# Side-chain changes in a minibinder against a PadR family regulator

The starting design is a 94-residue helical minibinder set against a PadR family transcriptional regulator from Bifidobacterium tibiigranuli. All structures and binding effects described here are predicted by computation; none is measured in a laboratory.

Target sequence: MFDTNKSAHRTADAACWPALWIRAAMRTAILQTVEHEPLHGYGIALALEADGFGRPKGGSLYPILDELTEGGWLTSQWEEASSGPGRKVYALTDAGQSRLRGEREQWNALAVALHAAPAAEKAPETARKDQASWLAAINH

Starting design: DEEEREEREKAFKKRKKELNKEISEEYKKANKQERYKFEYLADVFVDLLEKFDPRDVLKIIEELAKVTKNPLIRALLEFFIFYIENRIAEEESQ

Predicted starting complex, target first:
Amino acid sequence: MFDTNKSAHRTADAACWPALWIRAAMRTAILQTVEHEPLHGYGIALALEADGFGRPKGGSLYPILDELTEGGWLTSQWEEASSGPGRKVYALTDAGQSRLRGEREQWNALAVALHAAPAAEKAPETARKDQASWLAAINH
Amino acid sequence: DEEEREEREKAFKKRKKELNKEISEEYKKANKQERYKFEYLADVFVDLLEKFDPRDVLKIIEELAKVTKNPLIRALLEFFIFYIENRIAEEESQ
Repeated sequence: MFDTNKSAHRTADAACWPALWIRAAMRTAILQTVEHEPLHGYGIALALEADGFGRPKGGSLYPILDELTEGGWLTSQWEEASSGPGRKVYALTDAGQSRLRGEREQWNALAVALHAAPAAEKAPETARKDQASWLAAINH
Repeated sequence: DEEEREEREKAFKKRKKELNKEISEEYKKANKQERYKFEYLADVFVDLLEKFDPRDVLKIIEELAKVTKNPLIRALLEFFIFYIENRIAEEESQ
């Protein structure tokens, strides 16, 4: 039941997914926004919105940026803007790139698991044995 | 004349640098919640200046300055007042 999608719809809540899913994926999504170029926090918020994650509130976005920076997945640098005061700009580190790559793989695997579990329970026993040996070979 | 224009530009850049230094110093003293608020407001005000008449944005920032006691946020507001007033003055001198 996703009643929150309907009741939460506003300009900042133009999200494609349930709020709990977005919250769970938010760190992966943030790393993705700066994969190819550094951005300041507002640019990250706009990129998240464009990608369907909705525009996070400042009270939730900036603490996560700080967490990712302290963890070594982002760097931040104080840069003077041509049109304003100095601001932090965030860029992806090598460790952040590795994390992003790994998390994309995990999210894909989660999606596969959610689709396969009910169907796998109905498969014939021989098909389940073949599926299990095939999966073991892939994970090797 | 041209020499006076160059001196005004140099003074503007010097004052901008001084205000940014004050911001940096207050940022270092601030706790995390104050820093998050600073980053959010700085980004919002830049966005407002891109979309709205700077005179209207200035009114908003001046009203905020009347009720804001936090040193870091005050330093941010003072920077924007300086910056916007300079931008308005440049438009009116054309």

Binder helix 2 lies across the target's Tyr42, Tyr62 and Trp78 and forms salt bridges with its Asp66, Glu70, Arg87 and Lys88. Helices 1 and 4 meet the target loop running from Glu80 to Gly86, and helix 1 also rests on the strand residues Trp78 and Lys88. Each mutant is built on, and compared with, the current lead, initially this design.

## Mutant 1: p.Glu39Trp

With p.Glu39Trp in binder helix 2, predicted affinity falls. The glutamate packs on target Tyr62, forms a salt bridge with Lys88 and hydrogen-bonds to Tyr90, whereas the mutant cannot be placed reliably. A rigid indole may be too bulky here, and it cannot replace the charge.

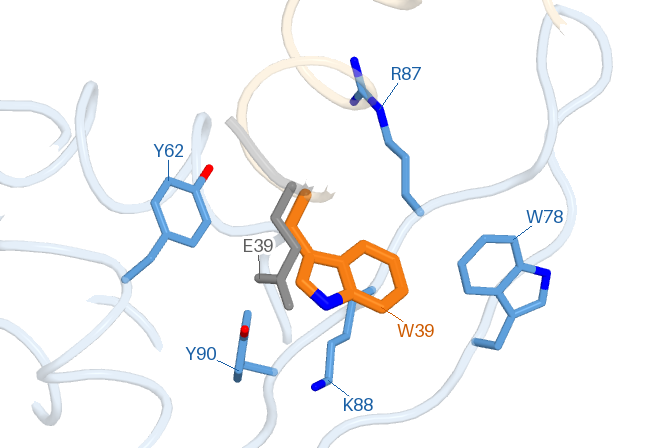
Binder p.Glu39Trp with target Tyr62, Lys88 and Tyr90, showing the old side chain in gray, the new in orange and target residues in blue. The close-ups each come from a single predicted structure, whose polar contacts are dashed; some don't hold up in repeat predictions, and the text doesn't count them.

## Mutant 2: p.Lys16Ser, p.Tyr36Phe, p.Phe79Met and p.Tyr83Lys

Together, p.Lys16Ser, p.Tyr36Phe, p.Phe79Met and p.Tyr83Lys leave predicted affinity about level. Binder position 16 gives up its hydrogen bond to the backbone of target Ala81. Binder Phe36 still packs on target Tyr62, Pro63 and Asp66 but lacks the hydroxyl that bonded to Asp66. In helix 4, Met79 keeps the packing on target Gly84 and Pro85, while Lys83 adds hydrogen bonds to the target backbone at Ala81 and Gly84. Gains may offset losses, and the lead is unchanged.

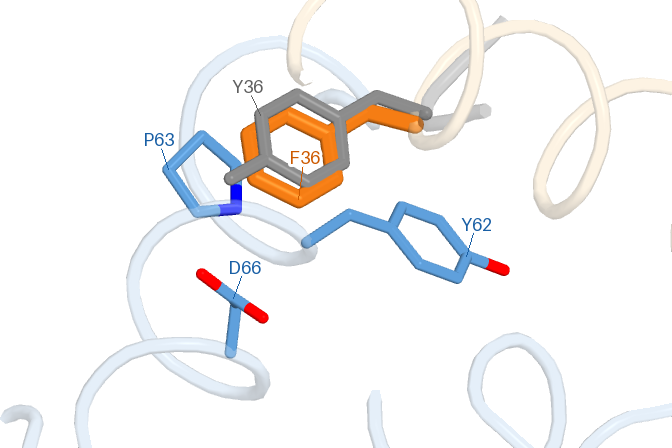
Binder p.Tyr36Phe with target Tyr62, Pro63 and Asp66.

## Mutant 3: p.Lys32Arg, p.Phe38Met, p.Glu39Asn and p.Tyr40Ser

The combination of p.Lys32Arg, p.Phe38Met, p.Glu39Asn and p.Tyr40Ser is computed to be unfavorable. The original helix 2 residues engage target Asp66, Glu70, Trp78, Tyr62, Lys88 and Tyr90; their replacements yield no dependable binding mode. Losing aromatic surface and an acidic group together could explain this, but no single change can be blamed.

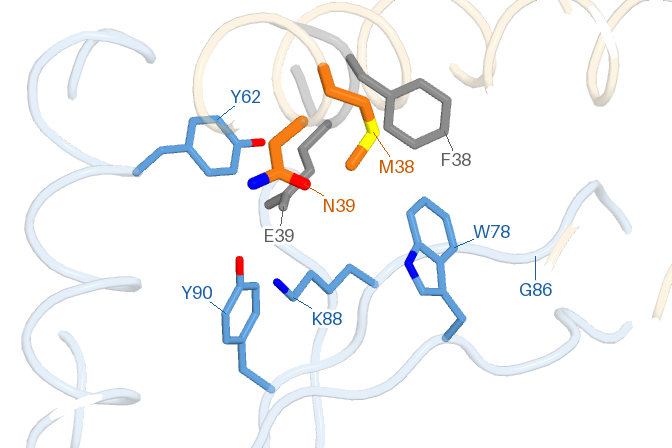
Binder p.Glu39Asn and p.Phe38Met with target Tyr62, Trp78 and Lys88.

## Mutant 4: p.Asp43Gln

Predicted affinity hardly moves with p.Asp43Gln, in helix 2. Glutamine keeps the packing on target Tyr42 but loses the salt bridge to Arg87 and the hydrogen bonds to Tyr62 and the Tyr42 backbone. Binder Glu39 also releases target Tyr90. These polar contacts may contribute little net energy, perhaps because water competes for them.

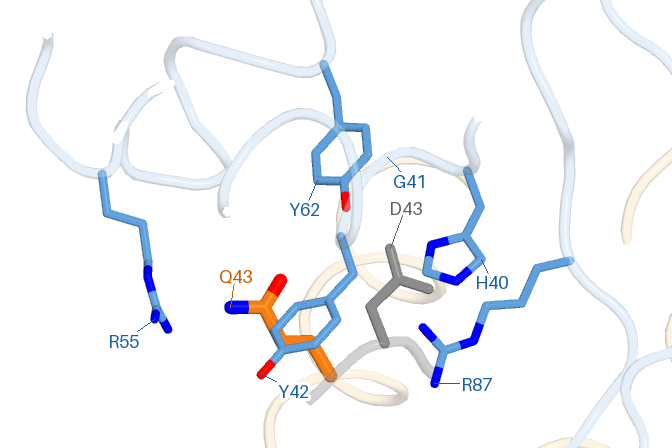
Binder p.Asp43Gln with target Tyr42, Tyr62 and Arg87.

## Mutant 5: p.Tyr83Met

The helix 4 change p.Tyr83Met is computed to be neutral. Tyrosine packs on target Ser83, which methionine only grazes, suggesting that a ring adds little against this small loop residue.

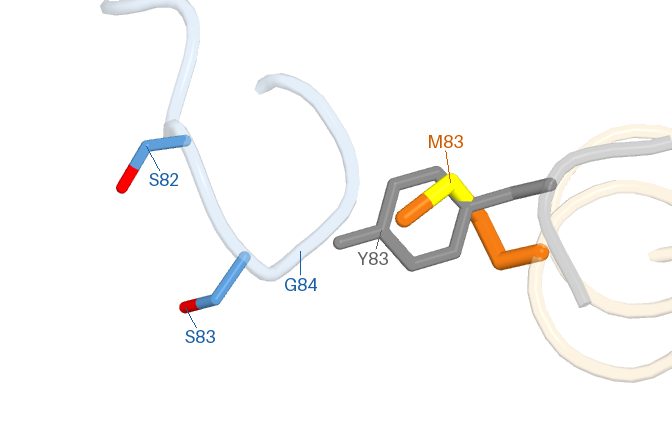
Binder p.Tyr83Met with target Ser82, Ser83 and Gly84.

## Mutant 6: p.Lys16Val

On its own, p.Lys16Val leaves predicted affinity essentially unchanged. This helix 1 position trades a hydrogen bond to the backbone of target Ala81 for glancing contact with Ala81, Ser82 and Gly84, so the bond appears dispensable.

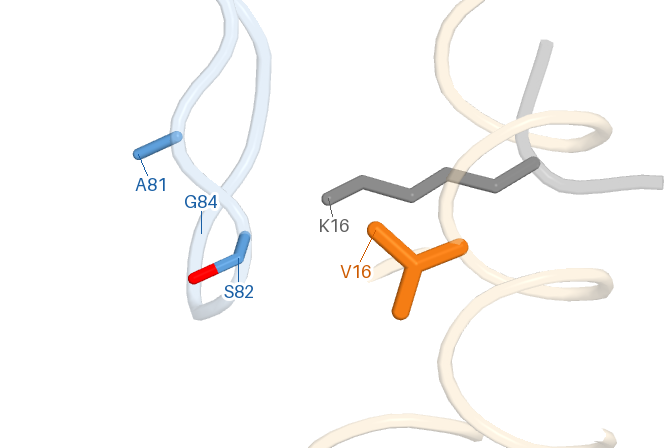
Binder p.Lys16Val with target Ala81, Ser82 and Gly84.

## Mutant 7: p.Val46Leu

Predicted affinity rises with p.Val46Leu, and this mutant becomes the current lead. From helix 2, valine brushes target Pro85 and Arg87; leucine does the same and just reaches Gly84, while binder Glu39 loses its bond to target Tyr90. The longer side chain may fill space beside the loop, though such light contacts do not clearly explain the gain.

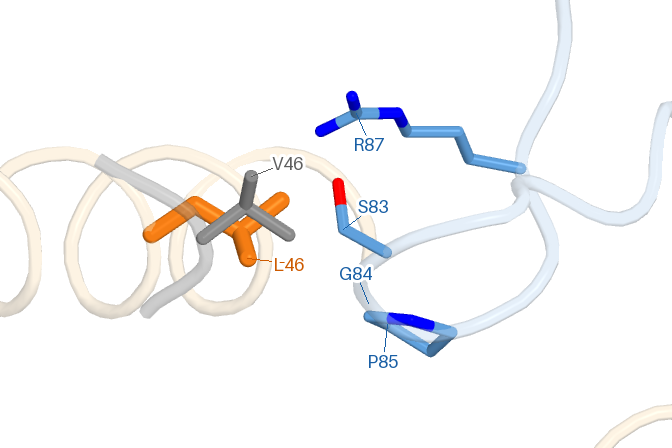
Binder p.Val46Leu with target Gly84, Pro85 and Arg87.

## Mutant 8: p.Tyr27Phe

The change p.Tyr27Phe, in helix 1, is computed to be unfavorable. Tyrosine packs on target Trp78 and Lys88, but phenylalanine holds no lasting contact, although binder Glu39 regains its bond to target Tyr90. Only the hydroxyl differs, so its reach or polarity may help seat the ring.

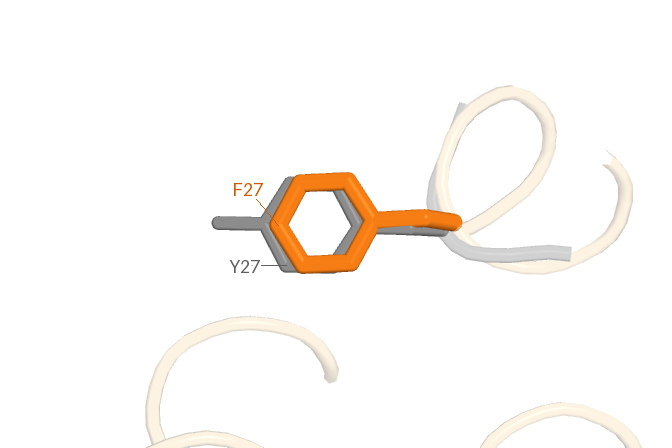
Binder p.Tyr27Phe, with the old binder laid onto the new pose and no target residue near enough to draw.

## Mutant 9: p.Tyr27Leu

Predicted affinity falls with p.Tyr27Leu. Leucine packs on target Trp78 but not Lys88, suggesting that a shorter aliphatic group cannot span both residues. The lead keeps its tyrosine.

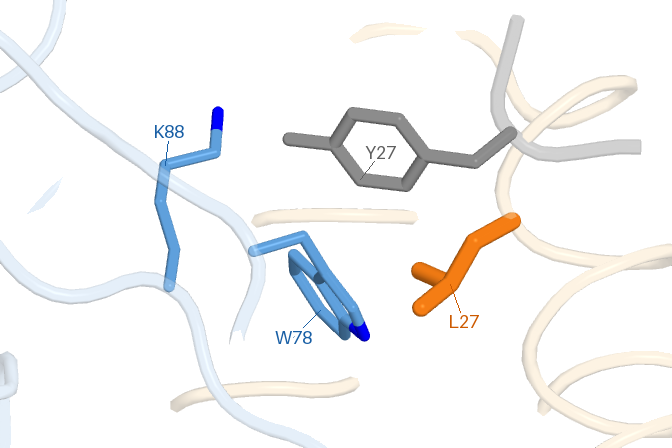
Binder p.Tyr27Leu with target Trp78 and Lys88.

## Mutant 10: p.Lys16Val, p.Phe38Tyr, p.Glu39Met and p.Leu64Lys

Combining p.Lys16Val, p.Phe38Tyr, p.Glu39Met and p.Leu64Lys is computed to be favorable, and all four are carried forward. Where binder Glu39 packs only on target Tyr62 in the lead, Met39 also reaches Trp78, Arg87 and Lys88. Flexible, nonpolar methionine plausibly suits these rings and the aliphatic stems of the basic residues. Binder Tyr38 retains target Trp78 and adds packing and a backbone hydrogen bond at Gly86.

Binder Val16 packs on target Ser82 in place of lysine's backbone hydrogen bonds, and Lys64, in helix 3, stays off the target like the leucine before it. Binder Asn20 gains a bond to the target's Gly84 backbone, and binder Ala42 and Leu46 settle against target Arg87. The benefit cannot be assigned to one change.

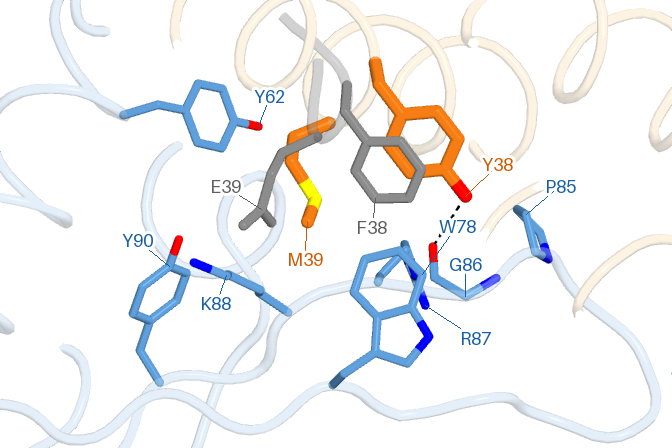
Binder p.Glu39Met and p.Phe38Tyr with target Tyr62, Trp78, Gly86, Arg87 and Lys88.

## Mutant 11: p.Tyr27Lys

With p.Tyr27Lys, predicted affinity falls sharply. Packing on target Trp78 and Lys88 disappears, and the binder shifts. Its Ile23 leaves target Trp78 and its Asn20 leaves Gly84 and Pro85, and new contacts with target Ser83 and Gly84 do not compensate. Lysine lacks a flat packing face and may also be repelled by target Lys88.

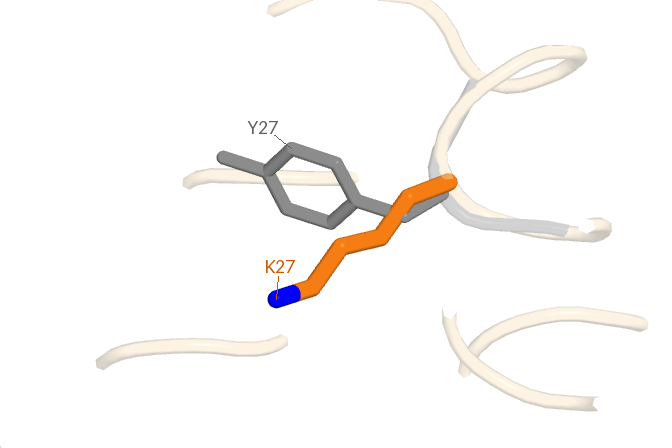
Binder p.Tyr27Lys, with the old binder laid onto the new pose and no target residue within drawing range.

## Mutant 12: p.Tyr83Gln

Little happens to predicted affinity with p.Tyr83Gln. Glutamine preserves the hydrogen bond that tyrosine now makes to the backbone of target Ser83, but not the packing. Binder Phe12 and Phe79 pick up contact with that serine, while binder Leu46 leaves target Pro85. The position again appears permissive, and the lead stands.

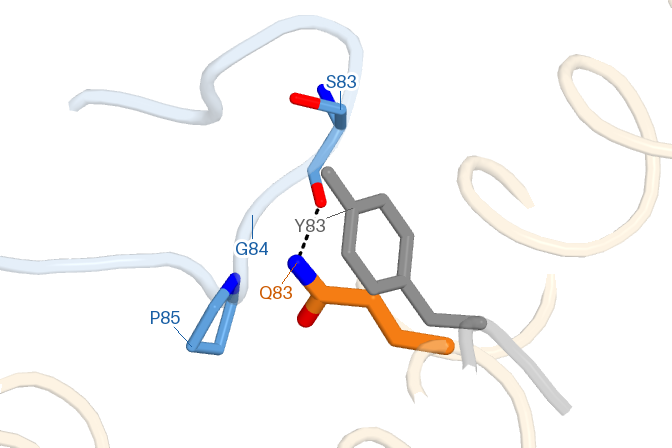
Binder p.Tyr83Gln with target Ser83, Gly84 and Pro85.

## Mutant 13: p.Tyr27Leu

In the current lead, p.Tyr27Leu is computed to be strongly unfavorable. Leucine again keeps target Trp78 and loses Lys88. In addition, binder Tyr38 stops packing on target Gly86, and binder Met39 on target Trp78 and Arg87. The tyrosine may support this neighboring cluster, which could account for the heavier penalty here.

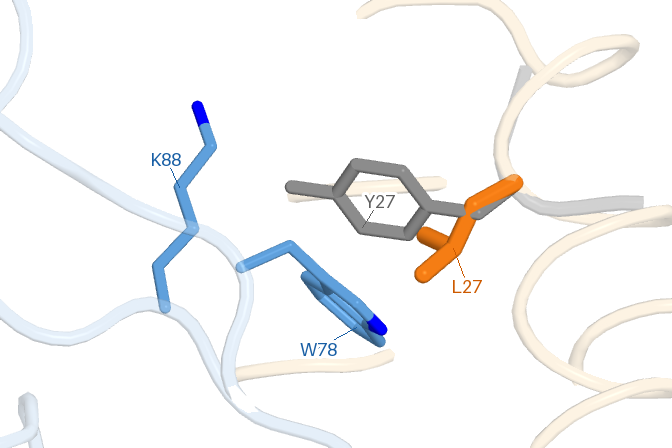
Binder p.Tyr27Leu with target Trp78 and Lys88.

## Mutant 14: p.Phe80Leu

Predicted affinity holds steady with p.Phe80Leu, in helix 4, and the change is not adopted. The ring packs on target Pro85, which leucine merely skims. Other contacts with the loop rearrange, and binder Tyr40 gains packing on target Tyr62, possibly balancing the loss.

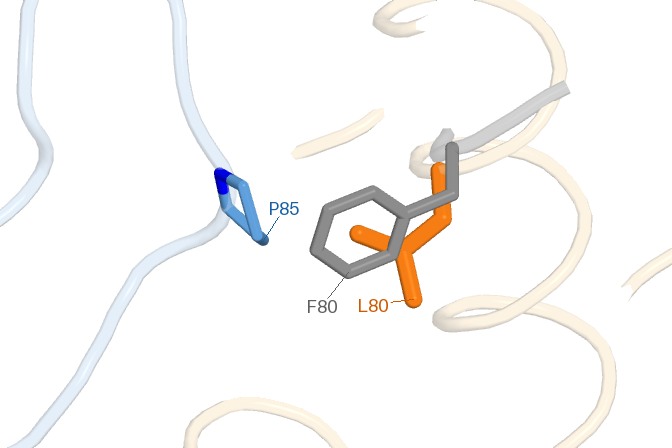
Binder p.Phe80Leu with target Pro85.

## Mutant 15: p.Ala42His

The helix 2 change p.Ala42His is computed to be favorable and joins the lead. Alanine packs only on target Arg87, while histidine also covers Pro85, plausibly because a flat imidazole lies well against proline and arginine. Binder Phe12, Ile23 and Tyr40 gain target Ser83, Pro85 and Gly59, respectively, although binder Tyr38 and Met39 shed some packing.

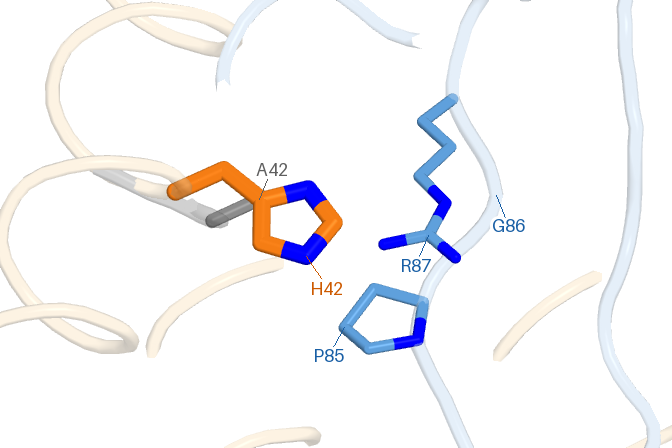
Binder p.Ala42His with target Pro85, Gly86 and Arg87.

## Mutant 16: p.Ser24Arg

Predicted affinity rises with p.Ser24Arg, in helix 1, and the change is kept. Serine scarcely reaches target Glu80; arginine forms a salt bridge with it and packs on both Glu80 and Trp78. Its length and positive charge appear well matched to an acid beside an indole. Binder Met39 also recovers its packing on target Trp78 and Arg87.

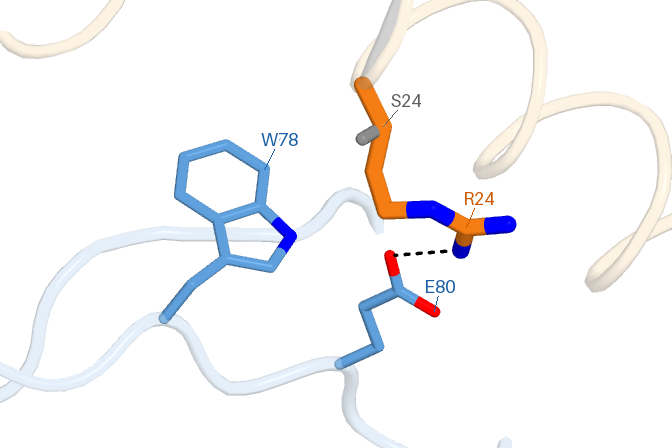
Binder p.Ser24Arg with target Trp78 and Glu80.

## The final design

The best design overall carries p.Lys16Val, p.Ser24Arg, p.Phe38Tyr, p.Glu39Met, p.Ala42His, p.Val46Leu and p.Leu64Lys. Its predicted affinity is far above that of the start, and its interface is modelled with confidence.

Final sequence: DEEEREEREKAFKKRVKELNKEIREEYKKANKQERYKYMYLHDVFLDLLEKFDPRDVLKIIEEKAKVTKNPLIRALLEFFIFYIENRIAEEESQ

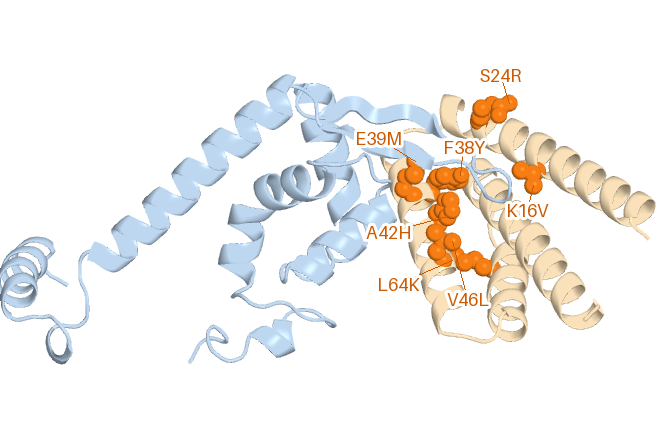
The final complex, with the target in pale blue, the binder in pale orange and side chains that differ from the start as orange spheres.

## What the predictions favor against this target

The predictions favor close packing around target Trp78, Pro85, Arg87 and Lys88. On the binder, this means tyrosine at 27, a long cation at 24 facing target Glu80, a compact ring at 42 and leucine at 46. Tyrosine at 38 and flexible methionine at 39 suit the same patch, though their support comes from a combined mutant.

The interface also retains binder Lys32 against target Asp66 and Glu70, binder Tyr36 on target Tyr62 and Pro63, binder Asp47 at target Tyr42 and Arg55, and binder Asn20 bonded to the target loop's backbone. None of these is tested alone. Binder positions 16, 43, 80 and 83 tolerate the replacements tried, without predicted gain from any single change there.

The predictions argue against replacing binder Tyr27, even with phenylalanine, against tryptophan at 39, and against stripping several aromatic and charged side chains from helix 2 at once.